A binder for this site on the DUF5076 domain-containing protein from Pseudomonadota has to deal with oily and charged side chains at close quarters. The surface is made of a helix and neighbouring loops, where nonpolar groups that favor burial lie among acids and bases that need water or a polar partner.

Target sequence: MKELSIPVPAARDPKSMEMLRVWVAEQGLHCSVRVGVYEDSGRVSEEKAWGIMLADIARHVSVALESRSGLDPAKTVESINRCLQEELHRPSSAVKGGFK

Starting minibinder, 93 residues: NPRTTAEGDYREHKELLEFLASLESVQEIIEAGRELAAESDDPEAVRDLNEFIAWLEEAKAAGTDLETVIIRGLRLMSALVFDAFLRLARRRQ

The predicted pose of the binder on its target:
């Protein structure tokens, strides 16, 4: 099975909404993204919503790494954020993908 | 190029988000939640609403800005809370 399982809460919540799929494929990183959900709301920016989303993803990764490797989640999130900032300024590899 | 989501997949989310964004403060969301809890005869909905209200009270006390509260709140809603607020939004159209 190539794909990760759907989280149980997402499978059972009739209001759940998939926001992002990320695949390493064909020598690149490929993403399907759901955009526009926040765009028409007036007071809520799409950029802020995605910023919060990415921060929460980093926190989920840090919890998973704690479980697997015993790493400190706070230090892990800090390190992920530092790497993210560096990569946004000086990309070390090509990222392949697009939003839809 | 079929990576676009169907519009109907999230129309209720957008509708509710627009309603919440029309409110002036976190306190208004709290008051809406209290109204919904008081009128509900479903104990599970009341429990979920009270839990959501408690979270809103904490966010208000922490000084969290309204935009962040709306974004996080929409994700924290149980289906029962979501449906209650959506019904209120439609009632106030």
């Amino acid at each position: 099975m190539k794909e990760l399982s759907i989280p149980v809460p997402a499978a059972r919540d009739p209001k759940s909404m998939e926001m992002l799929r990320v695949w390493v494929a064909e020598q690149g990183l490929h993403c399907s993204v759901r955009v526009g959900v926040y765009e028409d709301s007036g007071r809520v920016s799409e950029e802020k919503a995605w910023g919060i989303m990415l921060a929460d993803i980093a926190r989920h990764v840090s919890v998973a790494l704690e479980s697997r490797s015993g790493l400190d989640p706070a230090k892990t999130v800090e390190s992920i954020n530092r790497c993210l900032q560096e990569e946004l300024h000086r990309p070390s590899s090509a990222v392949k993908g697009g939003f839809k | 190029n079929p990576r676009t989501t169907a519009e109907g997949d999230y129309r209720e989310h957008k509708e509710l988000l627009e309603f919440l964004a029309s409110l002036e403060s976190v306190q208004e969301i709290i008051e809406a939640g209290r109204e919904l809890a008081a009128e509900s005869d479903d104990p599970e909905a009341v429990r979920d609403l009270n839990e959501f209200i408690a979270w809103l009270e904490e966010a208000k006390a922490a000084g969290t800005d309204l935009e962040t509260v709306i974004i996080r709140g929409l994700r924290l809603m149980s289906a029962l809370v979501f449906d209650a607020f959506l019904r209120l939004a439609r009632r106030r159209q």

The binder lays helix 1 along the target's loops, sets helix 4 against the target helix bearing K48, I52 and D56, and reaches target P14 and K15 with helix 5. All structures and effects on binding are computed, not measured. Each mutant is compared with the parent, meaning the best design so far, and changes are always in the binder.

## Mutant 1: Y10E

Y10, in helix 1, rests against target R34 and V37. With glutamate here, predicted affinity rises, and the mutant becomes the parent. E10 keeps the contact with V37 and forms a salt bridge with R34, while binder K14 pairs with target E39. Better charge matching probably outweighs some lost packing on target S41.

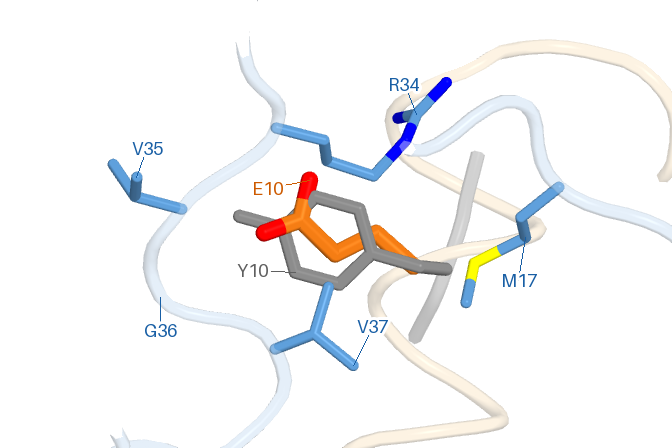
Y10E, with the old side chain in gray, the new one in orange, and target M17, R34 and V35 to V37 in blue. The close-ups each come from a single predicted structure, whose polar contacts are dashed; the discussion ignores those that don't recur across predictions.

## Mutant 2: T68E

T68, in helix 4, hydrogen bonds to target K48 and touches target I52. The mutant ranks about level with the parent and is not kept. E68 only grazes those residues, and the salt bridge from binder R72 to target D56 also disappears. The threonine's contacts seem dispensable in this setting.

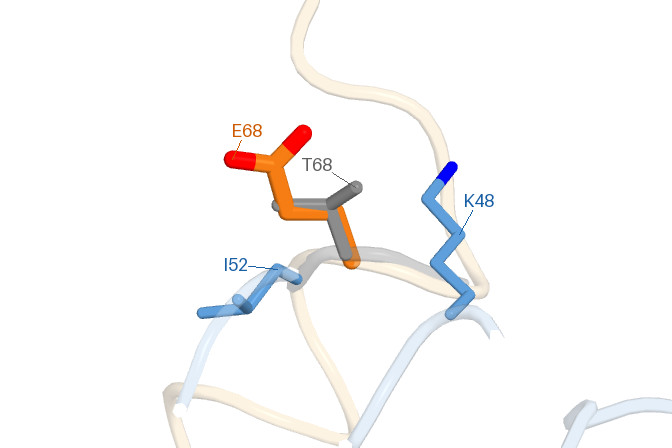
T68E beside target K48 and I52.

## Mutant 3: H13Y

In helix 1, H13 lies against target K15 and M17. Tyrosine leaves predicted affinity essentially unchanged, so the parent stays. The larger ring still meets M17 but exchanges K15 for target V37, apparently an even trade.

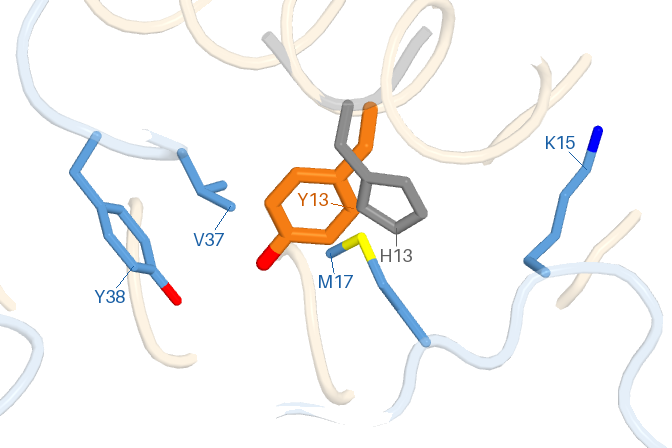
H13Y among target K15, M17, V37 and Y38.

## Mutant 4: R3S, L17V, A79G

The binder's loop residue R3 sits near the like charge of target K15, L17 in helix 1 contacts target Y38 and V44, and A79 in helix 5 touches target P14. Shortening all three makes no clear difference to the ranking, and none is carried forward. S3 has no lasting contact, V17 reaches only Y38, and G79 merely brushes K15. Relief of repulsion may offset the lost packing.

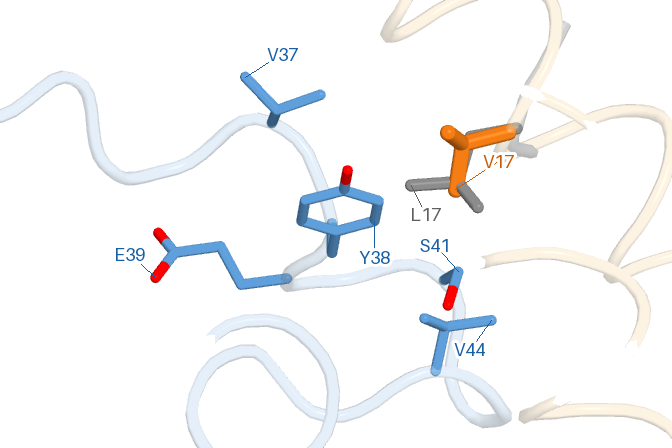
L17V with target V37, Y38, E39, S41 and V44.

## Mutant 5: R75M

R75, in helix 4, forms a salt bridge with target D56. Methionine is expected to enhance affinity greatly, and this mutant becomes the parent. M75 settles against target I52 and M53, while binder H13 shifts toward target V37 and Y38. A flexible, nonpolar side chain probably suits this oily patch better than arginine, whose charge is costly to remove from water.

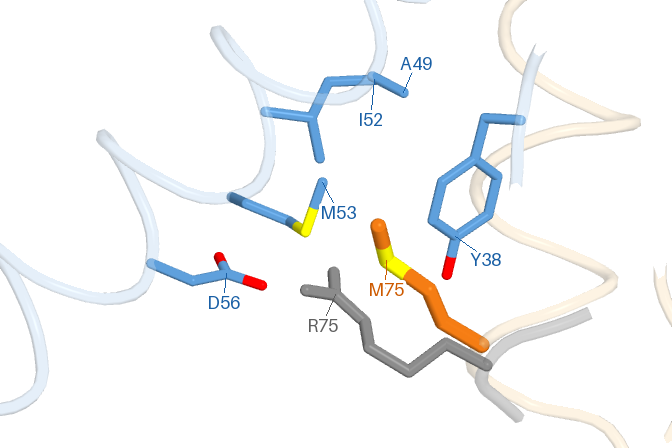
R75M facing target Y38, A49, I52, M53 and D56.

## Mutant 6: E10Y, L17V, F82H

E10 pairs with target R34, L17 now contacts target Y38, E39, D40 and V44, and F82 in helix 5 leans on target K15. The combination ranks lower and is dropped. Y10 meets target G36 and V37 in place of the salt bridge, V17 retains only Y38, and H82 stays against K15. The lost ion pair and thinner packing could both contribute.

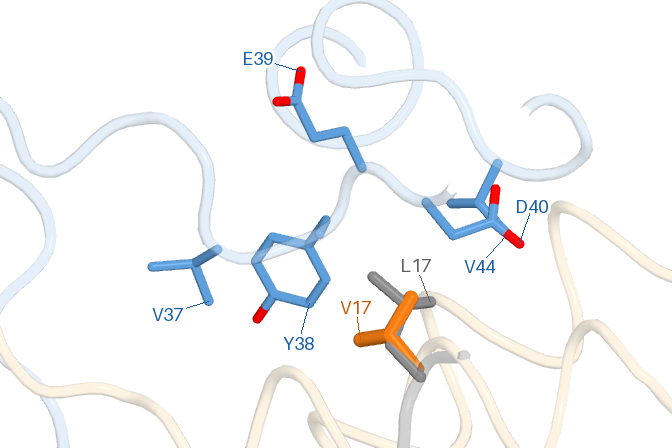
L17V alongside target V37 to D40 and V44.

## Mutant 7: L17Y, T68Q, R72H

L17 lies on the target loop around Y38, and T68 hydrogen bonds to target K48. R72, in helix 4, touches target I52 and pairs with target D56, close to the like charge of target R59. Predicted affinity falls steeply, and the parent stands. The mutant cannot be placed reliably on the target, so its contacts offer no explanation and no single change can be blamed.

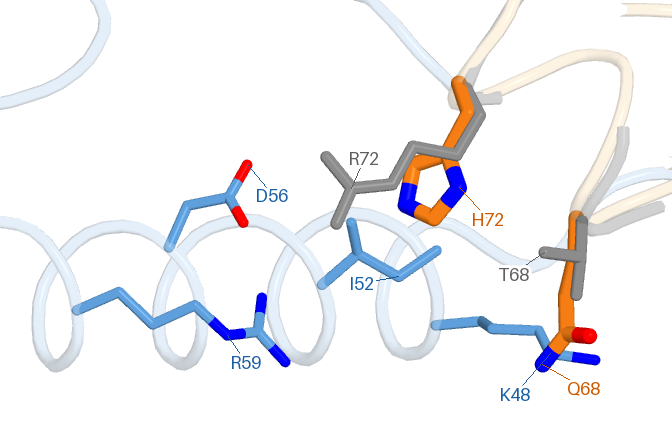
R72H and T68Q, overlaid on the parent's pose, with target K48, I52, D56 and R59.

## Mutant 8: K14H

In this parent, K14 of helix 1 only skims target G36 and E39. Histidine is expected to leave affinity much as it is and is not adopted. H14 remains at the edge of E39, and new hydrogen bonds from binder E18 to target S41 bring no net benefit. Position 14 appears to contribute little here.

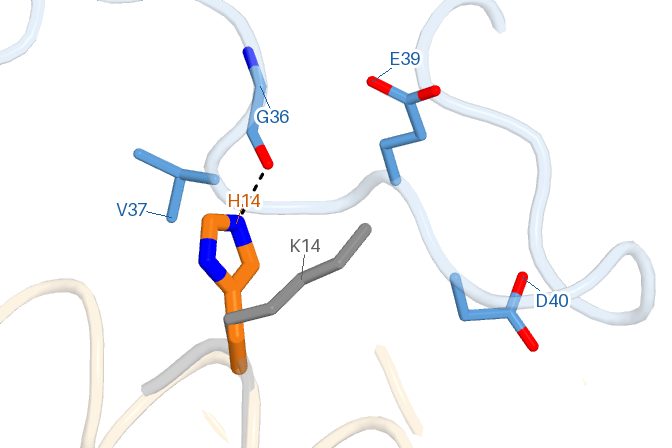
K14H near target G36, V37, E39 and D40.

## Mutant 9: E10Y

This change alone replaces E10, the partner of target R34, with the starting tyrosine. Predicted affinity falls, so the parent keeps glutamate. Y10 contacts only target V37, and binder H13 moves from target V37 and Y38 back to target K15. As in mutant 1, the salt bridge seems worth more than a ring with limited packing.

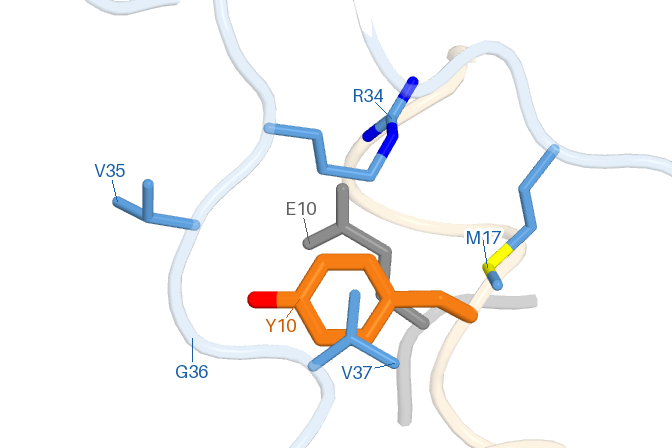
E10Y with target M17 and R34 to V37.

## Mutant 10: A21K

A21, late in helix 1, sits against target R43. The lysine mutant ranks far lower and is set aside. K21 hydrogen bonds to target S41 and the backbone of target E39 and touches target V44, gains that do not account for the result. Fitting a long, positive side chain into an alanine's space near R43 may cost more than these contacts repay.

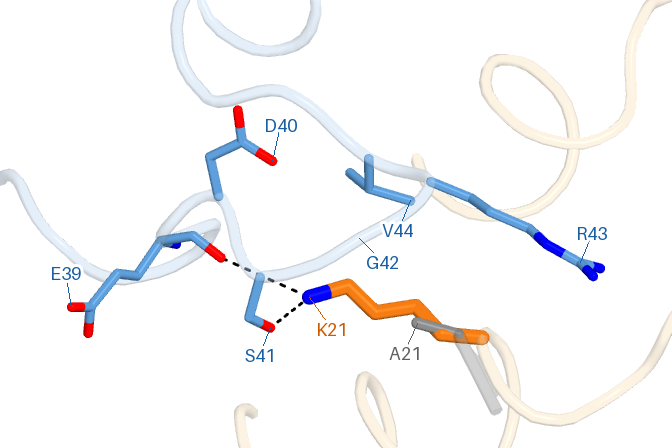
A21K against the target loop from E39 to V44.

## Mutant 11: K14E, D48E, E67S

Binder K14 hardly reaches the target, and binder D48, in helix 3, has no steady contact. E67, in helix 4, lies against target V44 and K48, forms a salt bridge with that lysine, and hydrogen bonds to the backbone of target S45. Together the changes are expected to reduce affinity sharply, and none is kept.

S67 still touches V44 and hydrogen bonds to K48, but the salt bridge and backbone bond are gone. Neither new glutamate engages the target. The losses at position 67 are a plausible cause, although E14 also puts negative charge near an acidic stretch of the target.

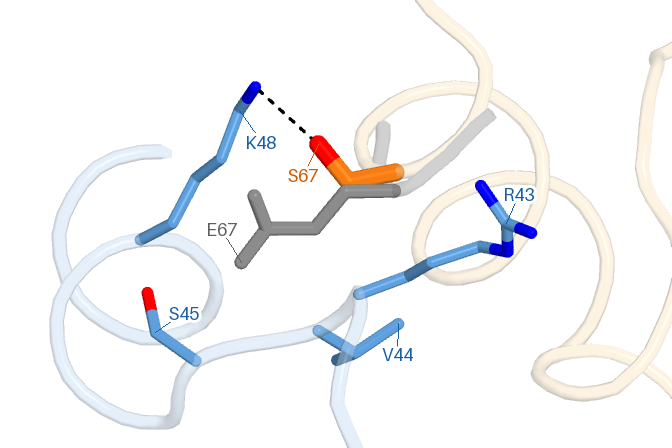
E67S with target R43, V44, S45 and K48.

## Mutant 12: R72H

R72, which lies across target I52 and pairs with target D56, is now changed by itself. The mutant ranks far below the parent, which retains arginine. H72 makes only glancing contact with D56. Since mutant 2 loses the same salt bridge without penalty, albeit in an earlier parent, arginine's value probably lies in its reach and packing as well as its charge.

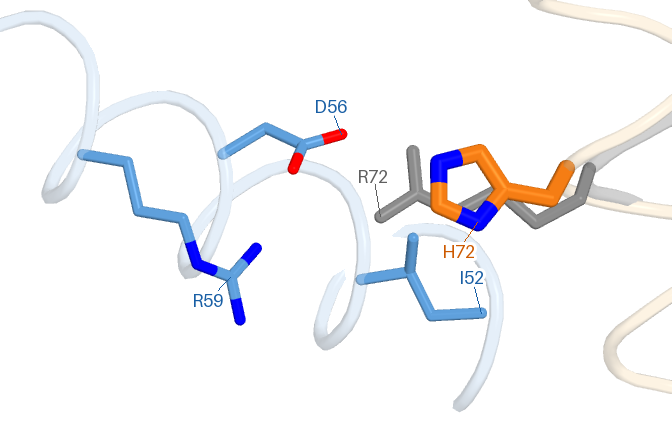
R72H opposite target I52, D56 and R59.

## Mutant 13: R72W, M75S, A79W

R72 contacts target I52 and D56, M75 covers target I52 and M53, and A79 touches target P14. Predicted affinity falls a long way, and the changes are discarded. No dependable model of the complex emerges. Losing arginine and methionine together is consistent with mutants 5 and 12, but the bulky tryptophans might also obstruct the fit.

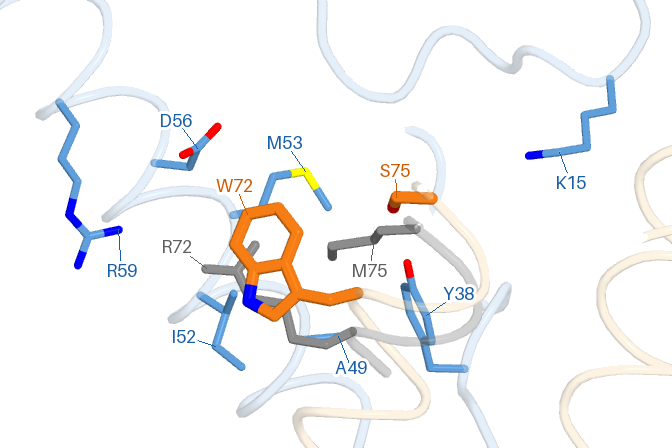
R72W and M75S with target residues including I52, M53, D56 and R59.

## Mutant 14: D65I

D65, in the loop before helix 4, makes a salt bridge with target K48. Isoleucine is expected to reduce affinity severely, so the parent is unchanged. The mutant's position on the target is too uncertain to read contacts from. Aspartate may matter both as a partner for the lysine and as a stabilizer of the start of helix 4, a common role for this residue.

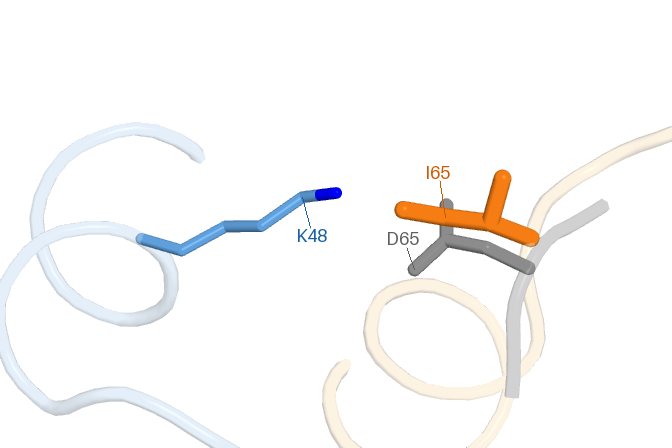
D65I next to target K48.

## Mutant 15: S22Y

S22, at the end of helix 1, makes no consistent contact with the target. With tyrosine the design ranks lower, and serine stays. Y22 does not engage the target either, so the contacts leave this decline unexplained.

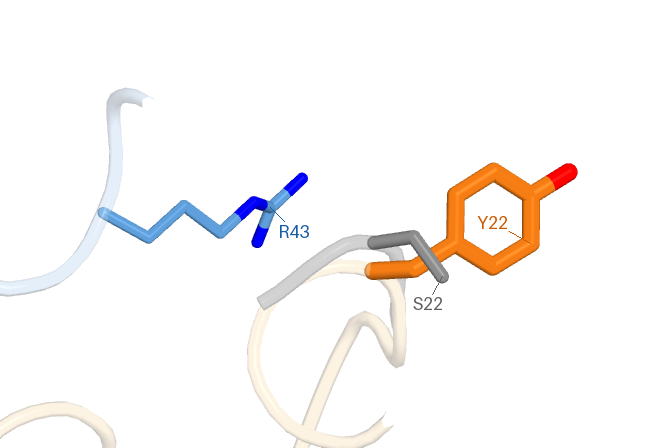
S22Y shown with target R43.

## Mutant 16: D9I, E10Y, L17V

All three positions are in helix 1: D9 grazes target P14 and S16, E10 pairs with target R34, and L17 contacts target Y38 to D40 and V44. Predicted affinity rises, and the mutant becomes the parent.

I9 rests on target K15. Y10 now nestles among target M17, R34, G36 and V37 and hydrogen bonds to the backbone of target V35. V17 keeps only Y38, and binder K14 gains a salt bridge with target D40. E10Y ranks lower both alone and with L17V and F82H, so its effect seems to depend on its neighbours. I9 may help the helix sit where the ring fits more fully, but no mutant tests D9I alone.

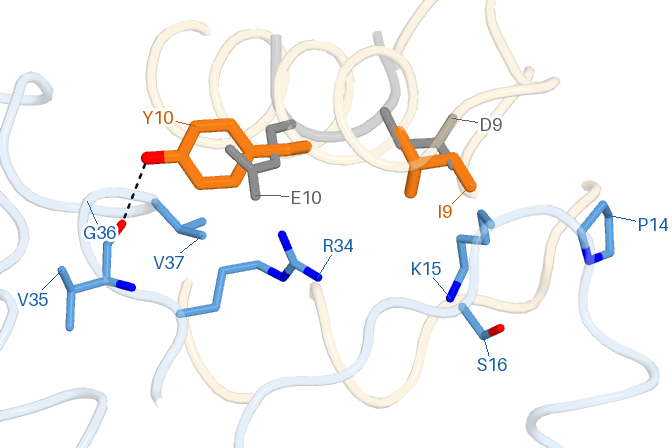
E10Y and D9I with target P14 to S16 and R34 to V37.

## Mutant 17: I9E, I71M, F82W

I9 and F82 both lean on target K15, while I71, in helix 4, fits among target V44, K48, A49 and I52. The mutant ranks far lower and is not carried forward. It yields no trustworthy bound arrangement. Disturbing the snug fit of the branched I71 could be responsible, as could altered packing around K15.

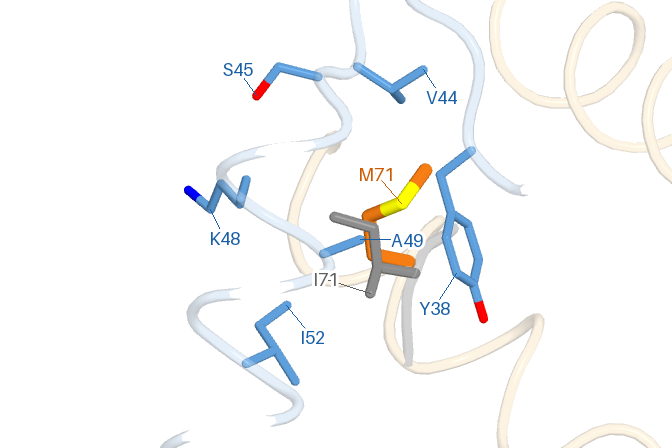
I71M surrounded by target Y38, V44, S45, K48, A49 and I52.

## The best design

Mutant 16 is the best overall and ranks far above the start. It differs from the start by D9I, L17V and R75M, position 10 having returned to tyrosine.

Its sequence: NPRTTAEGIYREHKELVEFLASLESVQEIIEAGRELAAESDDPEAVRDLNEFIAWLEEAKAAGTDLETVIIRGLMLMSALVFDAFLRLARRRQ

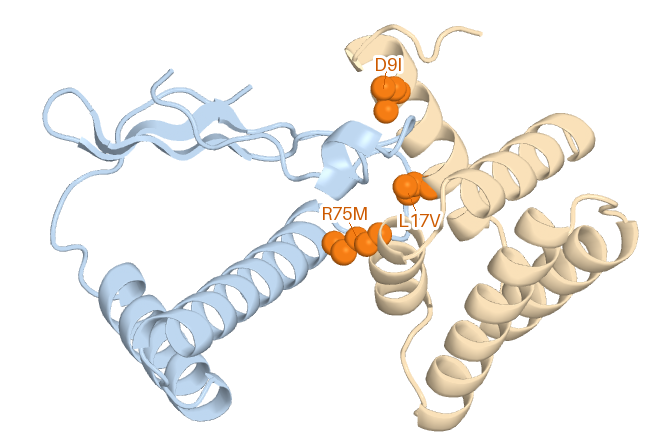
The whole complex, with the target in pale blue, the binder in pale orange, and the side chains from D9I, L17V and R75M as orange spheres.

## What the target wants

The predictions favor nonpolar side chains on helix 4 with charged partners around them. Binder I70, I71 and M75 cover target V44, A49, I52 and M53, and methionine in place of arginine at 75 gives the clearest predicted gain. Beside this patch, the favored design has acids at 65 and 67 for target K48 and a long arginine at 72 for target I52 and D56. Single changes support the roles of D65 and R72, whereas E67 and I71 are changed only in combinations.

Along the target's loops, the preference depends on context. Binder position 10 does better as glutamate, paired with target R34, when D9 and L17 are present, but the top-ranked arrangement is a well-packed tyrosine together with I9 and V17. Binder positions 13, 14 and 68 each tolerate the single change tried.

The predictions argue against removing the acid at binder position 65, shortening R72 to histidine, replacing the small A21 with lysine, or putting tyrosine at 22. They favor keeping the charged partners at the rim and presenting a nonpolar face to the oily patch on the target helix.